# Changes to a minibinder against Pseudomonas Asp/Glu/hydantoin racemase

The target was Asp/Glu/hydantoin racemase from Pseudomonas.

Target sequence: MLGIGEAAMHAASMLSVRYSILTSLPRSIHIIERNIHSYGLQRRCANIHAADIPVLELERDPAHYLRLRALGLQILRDDRSECLVMGCAGMSQWAQRLQEDLGVPVVDGVQVALKWVESLVQLRLGSSKSLSYAWPLGKVV

Starting binder: DLDDLLAILIRSLVAQLGDGDIESYADAAHALERILRDYGGSMSPKLRRFAERELRRMRRYIRRNS

The two are predicted to dock like this:
């Protein structure tokens, strides 16, 4: 099934041998852990971290960006990761800015999923039941 | 085609909504807002109406529970 989180983790696995995930709330960590194992993408994931800021609060105050940047720097140092994945769509809007500031790839799962949709159309690859577990570049041959 | 693949993506957002989980609704709403912003003009009218209806449902849930 085509999903935003799955797309992000595939992209991170293509871009790096070690990535970390930053999400909004601690309770999301268990959900992301379960999902990453179901995708089979846990091998290159060093850790999953939470900012402990609800998505709605992130939207209200752009000053949270500075806290996210500081946390991203700390995560990359602690995990020795080469890539950061935004663990929720509410943070993915800052992925480009974070990438510029952190100096590593920062994956925007919404953008990746949409660009992969465009790529599939350009390659004349339609949706199929046989693609239930895979993206065209990662899981289906 | 583009409509079919976007529909799969939007349905995956809807499927991730958790009863009593405002965070899942806020996250899904943010993703769907961006999909509509960037691709709404490329959607069929039927898919766009579905996406817009789902976004309104997510926003209503958030207002009720925040």

All structures, and all gains, losses and neutral effects, were computed rather than measured.

## Leu6Asn/Leu9Gln

Under Leu6Asn/Leu9Gln, the binder's predicted affinity moved downward. In its first helix, Leu6 had rested on target Val117, and Leu9 on target Leu2, Gly3, Ile4, Ala113 and Leu114. Both amides only grazed the target, suggesting that this greasy patch suited polar groups poorly. The starting design remained the template, the best design so far and the basis for further changes.

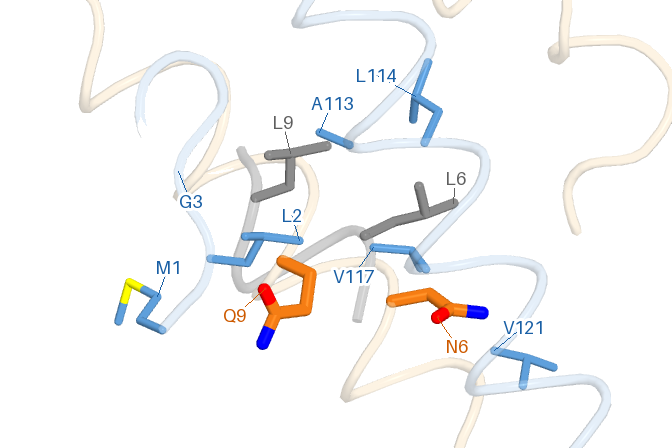
Binder Leu6Asn/Leu9Gln (old side chains gray, new orange) near target Leu2, Leu114 and Val117 (blue). Dashes in these pictures mark polar contacts in a single prediction; the description keeps to bonds found in a majority of the models.

## Leu9Phe/Leu13Val/His30Trp/Arg34Tyr

With these changes in place, modelled binding fell. Phe9 lost target Leu2 and Gly3, and the shorter Val13 scarcely reached target Ile4. In the second helix, Trp30 traded hydrogen bonds to target Glu59, Ala89 and Gln93 for packing, while Tyr34 gave up the salt bridge to target Asp108. Any of these could have contributed.

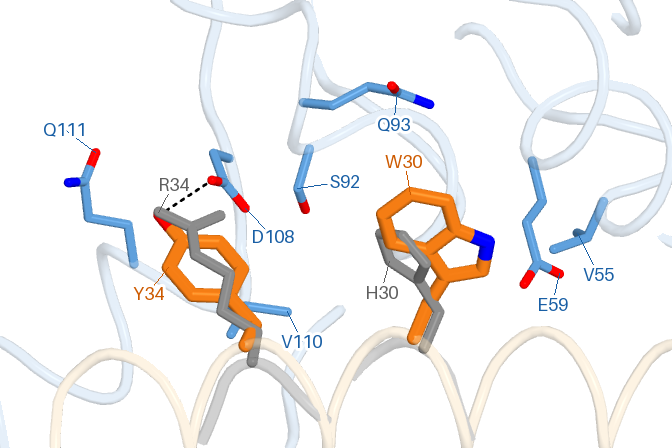
Binder His30Trp/Arg34Tyr near target Glu59, Gln93 and Asp108.

## Asp4Glu/Glu23Lys

This candidate was predicted to bind much worse. Binder Asp4 had made no lasting contact, whereas Glu23, in the second helix, had hydrogen-bonded to target Ser24 and the Val55 backbone. Lysine cannot accept hydrogen bonds as a carboxylate does, making it the likelier cause, but no reliable binding arrangement emerged to check this.

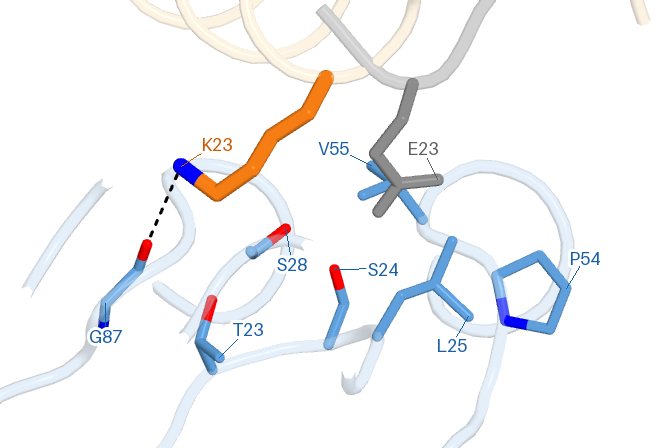
Binder Glu23Lys near target Ser24 and Val55.

## Glu23Asp/Asp27Asn

Under Glu23Asp/Asp27Asn, computed affinity moved upward, and this candidate became the template. The shorter Asp23 preserved the bonds to target Ser24 and Val55. Asn27, a turn further along, still bonded to the backbone of target Ala89 and Gly90. A neutral amide may have been easier to bury there, although such similar contacts did not explain the gain.

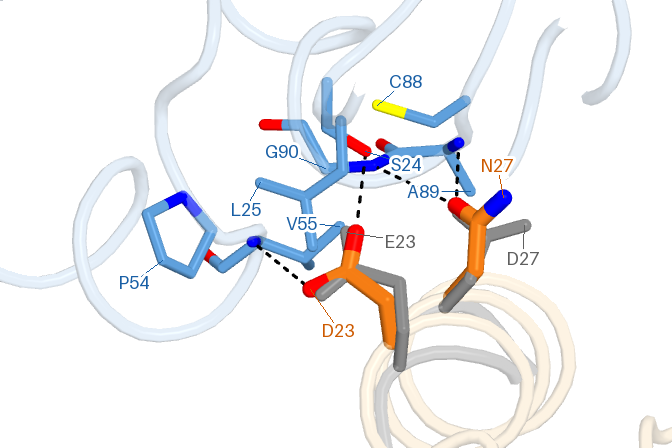
Binder Glu23Asp/Asp27Asn near target Ser24, Val55, Ala89 and Gly90.

## Ile22Gly/Asp23Trp

With Ile22Gly/Asp23Trp in place, predicted binding fell sharply. Gly22 lost the packing on target Leu56. Trp23 still bonded to target Ser24 but left Val55 for Ser28, Ile31 and Cys88, and binder Ala26 lifted off target Val55 and Leu56. The bulky ring, the helix-weakening glycine or both probably unseated the second helix.

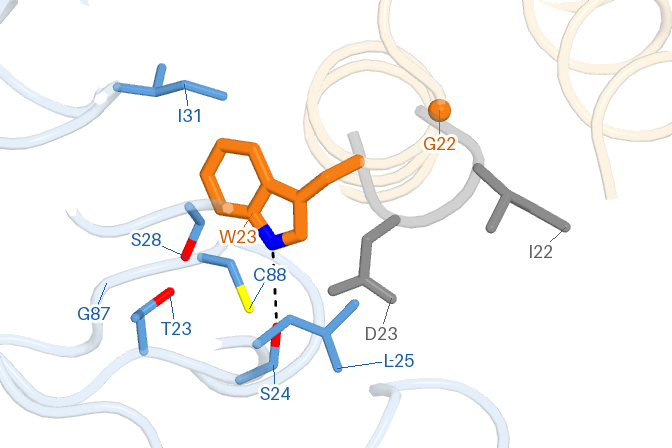
Binder Ile22Gly/Asp23Trp near target Ser24, Ser28, Ile31 and Cys88.

## Leu2Ile/Ile8Leu/Ala15Lys/Ile22Trp

The model had this candidate binding less well. In the first helix, Ile2 added target Val117 to its Val121 contact, Leu8 stayed marginal and position 15 remained out of contact. Trp22 left target Leu56 and merely brushed Arg27, while binder Asp23 lost target Pro54. These losses may have outweighed the added packing.

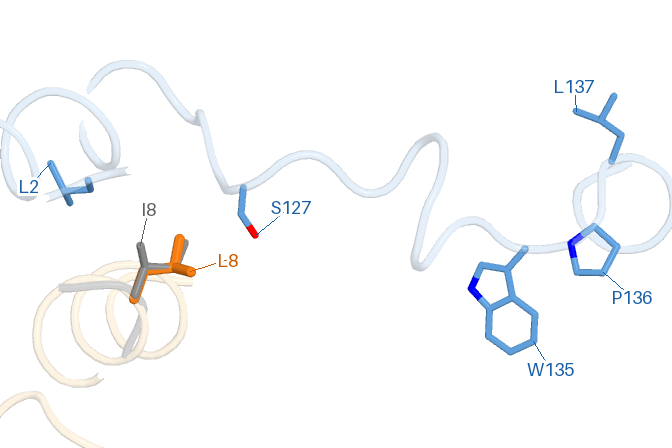
Binder Ile8Leu near target Leu2 and Ser127.

## Leu9Ala/Asp21Gly

Under Leu9Ala/Asp21Gly, expected affinity moved far downward. Ala9 no longer reached target Gly3 and Ala113, probably leaving a hydrophobic gap. Gly21, in the loop before the second helix, abandoned target Arg27 and removed a charge complementary to it.

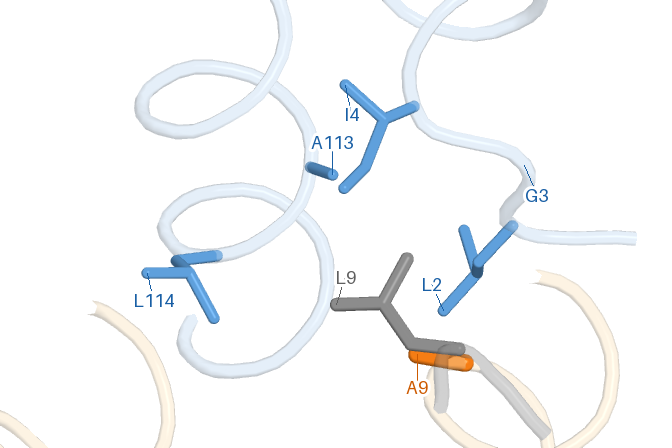
Binder Leu9Ala near target Gly3 and Ala113.

## Leu9Phe/Leu13Ile

With Leu9Phe/Leu13Ile in place, computed binding fell. Phe9 lay against target Ile4, Ala113 and Leu114 but lost Gly3. Ile13 retained target Ile4, and binder Asp23 slipped off target Pro54. Both changes preserved hydrophobicity, so shape was the probable problem.

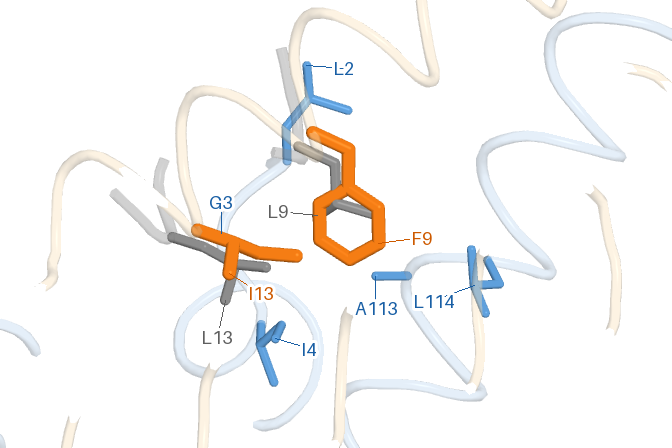
Binder Leu9Phe/Leu13Ile near target Gly3, Ile4, Ala113 and Leu114.

## Arg34Lys/Ile62Leu

This conservative pair gave a weaker predicted binder. Lys34 kept target Val110 and bonded to Gln111, but lacked arginine's salt bridge to Asp108. Leu62, in the third helix, only skimmed target Leu56, where isoleucine had packed. Matching charge and hydrophobicity apparently did not ensure matching geometry.

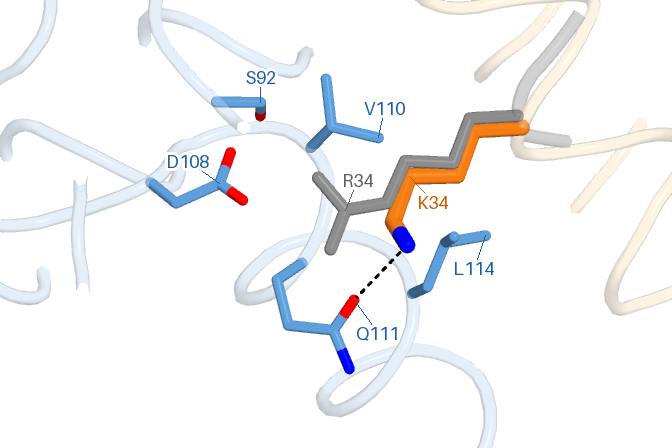
Binder Arg34Lys near target Asp108, Val110 and Gln111.

## Leu9Arg/Ala15Asn/His30Gly/Ser66Ala

Under these changes, modelled affinity dropped steeply. Arg9 exchanged target Gly3 and Ala113 for Leu2, bringing charge to a nonpolar patch. Gly30 lost the bond to target Glu59 and most nearby packing, and binder Asn27 lost its bond to target Gly90. Positions 15 and 66 had little contact before or after, making the other changes likelier causes.

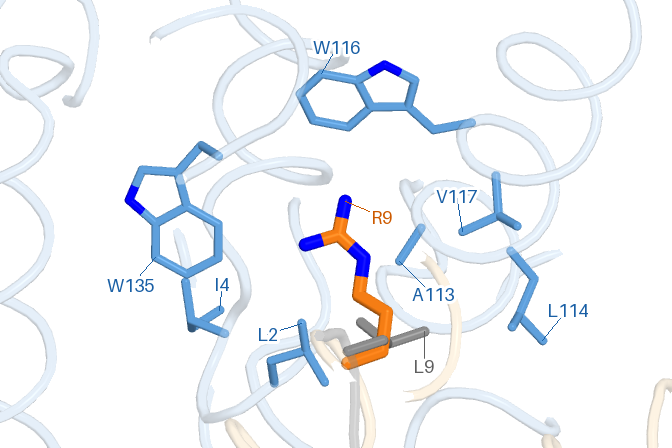
Binder Leu9Arg near target Leu2, Ile4 and Ala113.

## Leu5Glu/Asp21Ile/Asp23Met/Ile62Ser

With this set in place, predicted binding fell substantially. The binder shifted, and Glu5 left target Leu120 and bonded to Ser127. However, Ile21 left target Arg27, Met23 lost the Ser24 and Val55 bonds, and Ser62 released Leu56. The new polar contacts seemingly could not replace these anchors.

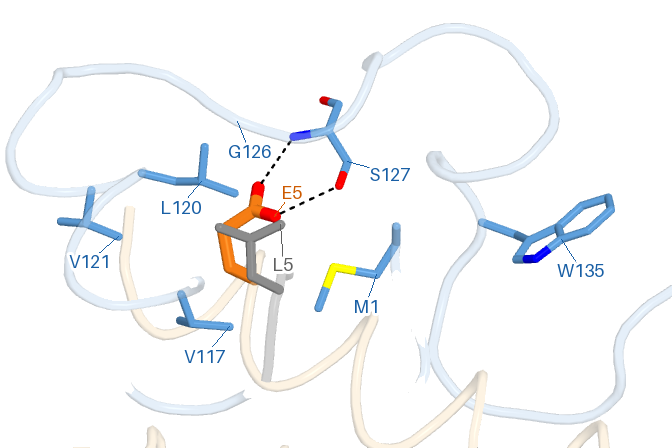
Binder Leu5Glu near target Val117, Leu120 and Ser127.

## Leu13Tyr/Asp23Asn

This candidate was expected to bind far more weakly. Tyr13 left target Ile4, and binder Leu9 lost target Gly3. Asn23 kept the bonds to target Ser24 and Val55, though not the packing on Pro54. Crowding by tyrosine or the missing charge at position 23 could have been responsible.

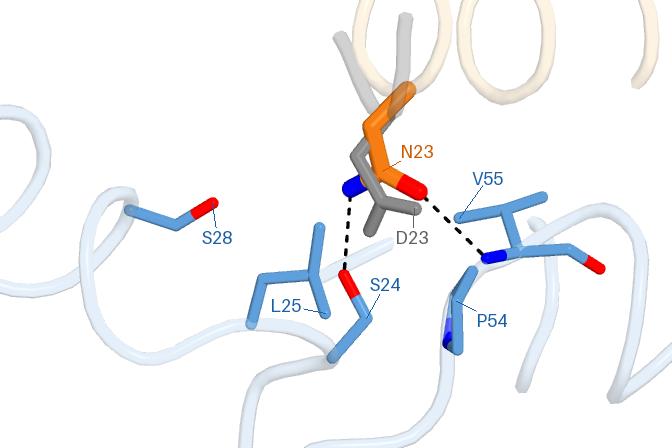
Binder Asp23Asn near target Ser24, Pro54 and Val55.

## Leu13Arg/Ile22Ala/Ala26Val/Arg34Gln

Under these changes, computed affinity moved sharply downward. In the template, Leu13 had contacted target Ile4, Ile22 and Ala26 had shared target Leu56, and Arg34 had paired with target Asp108. The candidate could not be placed reliably on the target, so its contacts offered no explanation.

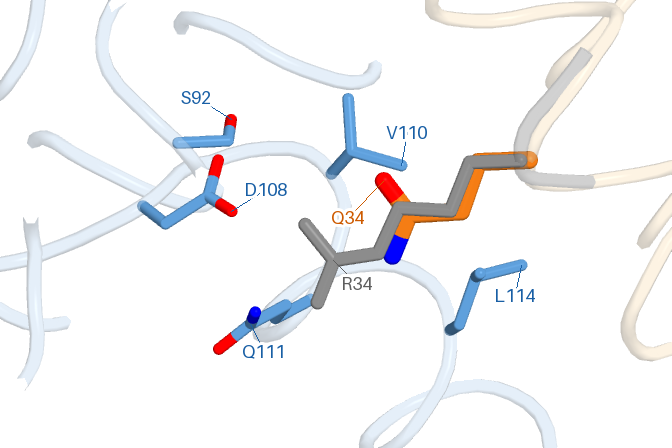
Binder Arg34Gln near target Asp108 and Val110.

## Ile8Gln/Asn27Ser

With Ile8Gln/Asn27Ser in place, modelled binding rose, and the candidate became the template. Ile8 had only grazed target Leu2, whereas Gln8 hydrogen-bonded to target Ser127, plausibly a better use of this edge position. Ser27 lost target Cys88 but kept the Ala89 and Gly90 backbone bonds. Binder Leu9 and Ser12 also gained packing on target Leu114 and Met1, respectively.

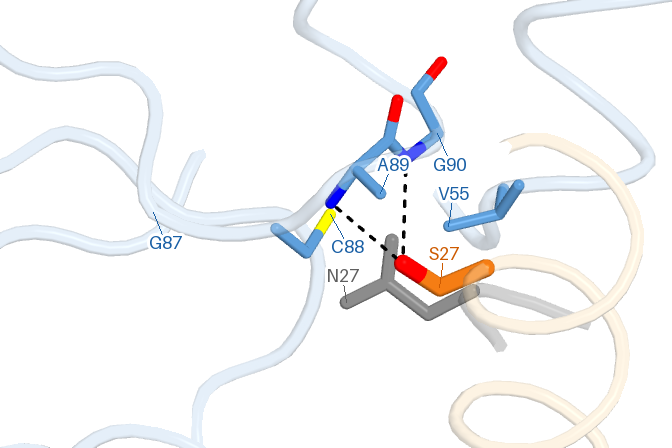
Binder Asn27Ser near target Cys88, Ala89 and Gly90.

## Ser27Asn/His30Ala

This candidate was predicted to bind about as well as the template, which was retained. Asn27 regained target Cys88 but lost the Gly90 bond. Ala30 contacted target Ala89 in place of Gly90, and binder Glu33 approached the like-charged target Glu59. Histidine thus appeared dispensable, although opposing effects may have cancelled.

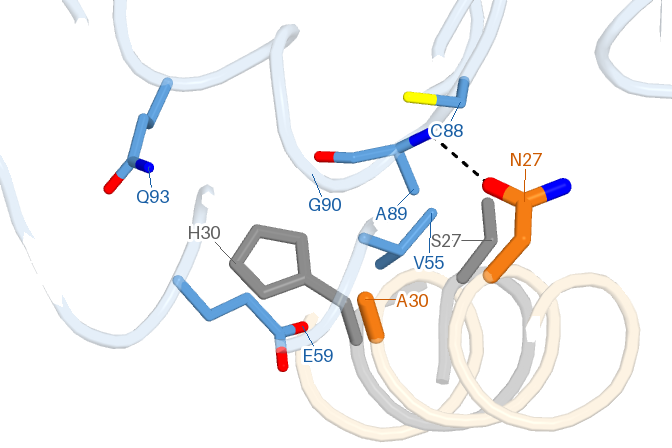
Binder Ser27Asn/His30Ala near target Glu59, Cys88, Ala89 and Gly90.

## Leu2Met/Ser27Asn/His30Val/Tyr39Ala

Under these changes, predicted affinity moved upward, and all were kept. Met2 extended the packing on target Val121 to Val117 and Glu118. Asn27 again traded the target Gly90 bond for Cys88 packing, and Val30 settled against target Glu59 and Ala89. Ala39 surrendered tyrosine's bond to target Glu118 and most of its Leu114 contact, while binder Leu13 left target Ile4. Packing by Met2 and Val30 may have compensated, but neither was tested alone.

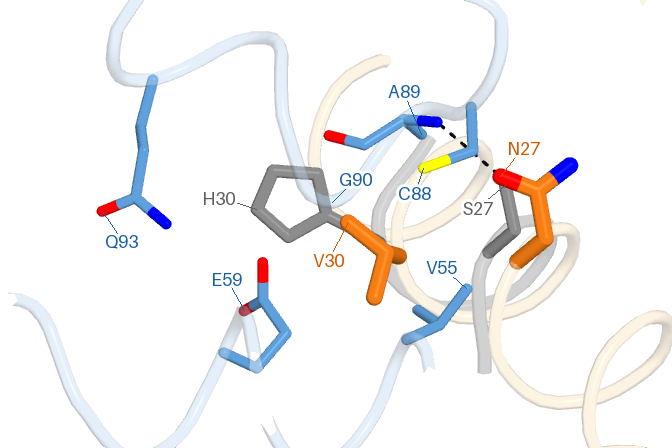
Binder Ser27Asn/His30Val near target Glu59, Cys88 and Ala89.

## Final design and target preferences

The best design carried Leu2Met/Ile8Gln/Glu23Asp/Asp27Asn/His30Val/Tyr39Ala. It was predicted to bind far better than the starting design, through a confidently modelled interface.

Final binder: DMDDLLAQLIRSLVAQLGDGDIDSYANAAVALERILRDAGGSMSPKLRRFAERELRRMRRYIRRNS

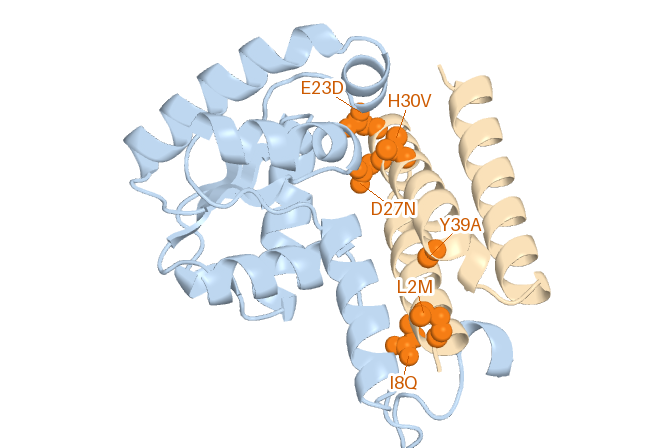
The final complex, with the target pale blue, the binder pale orange and side chains differing from the start as orange spheres.

Because changes always came in groups, single-position preferences remained inferences. In the first helix, the predictions favored aliphatic side chains: Met2, Leu5 and Leu6 against target Val117 and its neighbors, and Leu9 against target Ile4 and Ala113. At the edge, they favored polar Gln8 beside target Ser127.

Further along the binder, they favored Asp21 opposite target Arg27, Asp23 bonding to target Ser24 and Val55, and Arg34 pairing with target Asp108. Near target Ala89, the preference was for a small neutral hydrogen-bonding residue at position 27 (Asn or Ser), with room for a compact one such as Val at 30. Binder Ala26 and Ile62 covered target Leu56, and Ile35 covered target Leu114.

The predictions argued against replacing binder Leu9, Leu13, Ile22, Arg34 or Ile62, removing the carboxylate at 21 or 23, or putting glycine or tryptophan at 30. Every candidate that did so had weaker computed binding.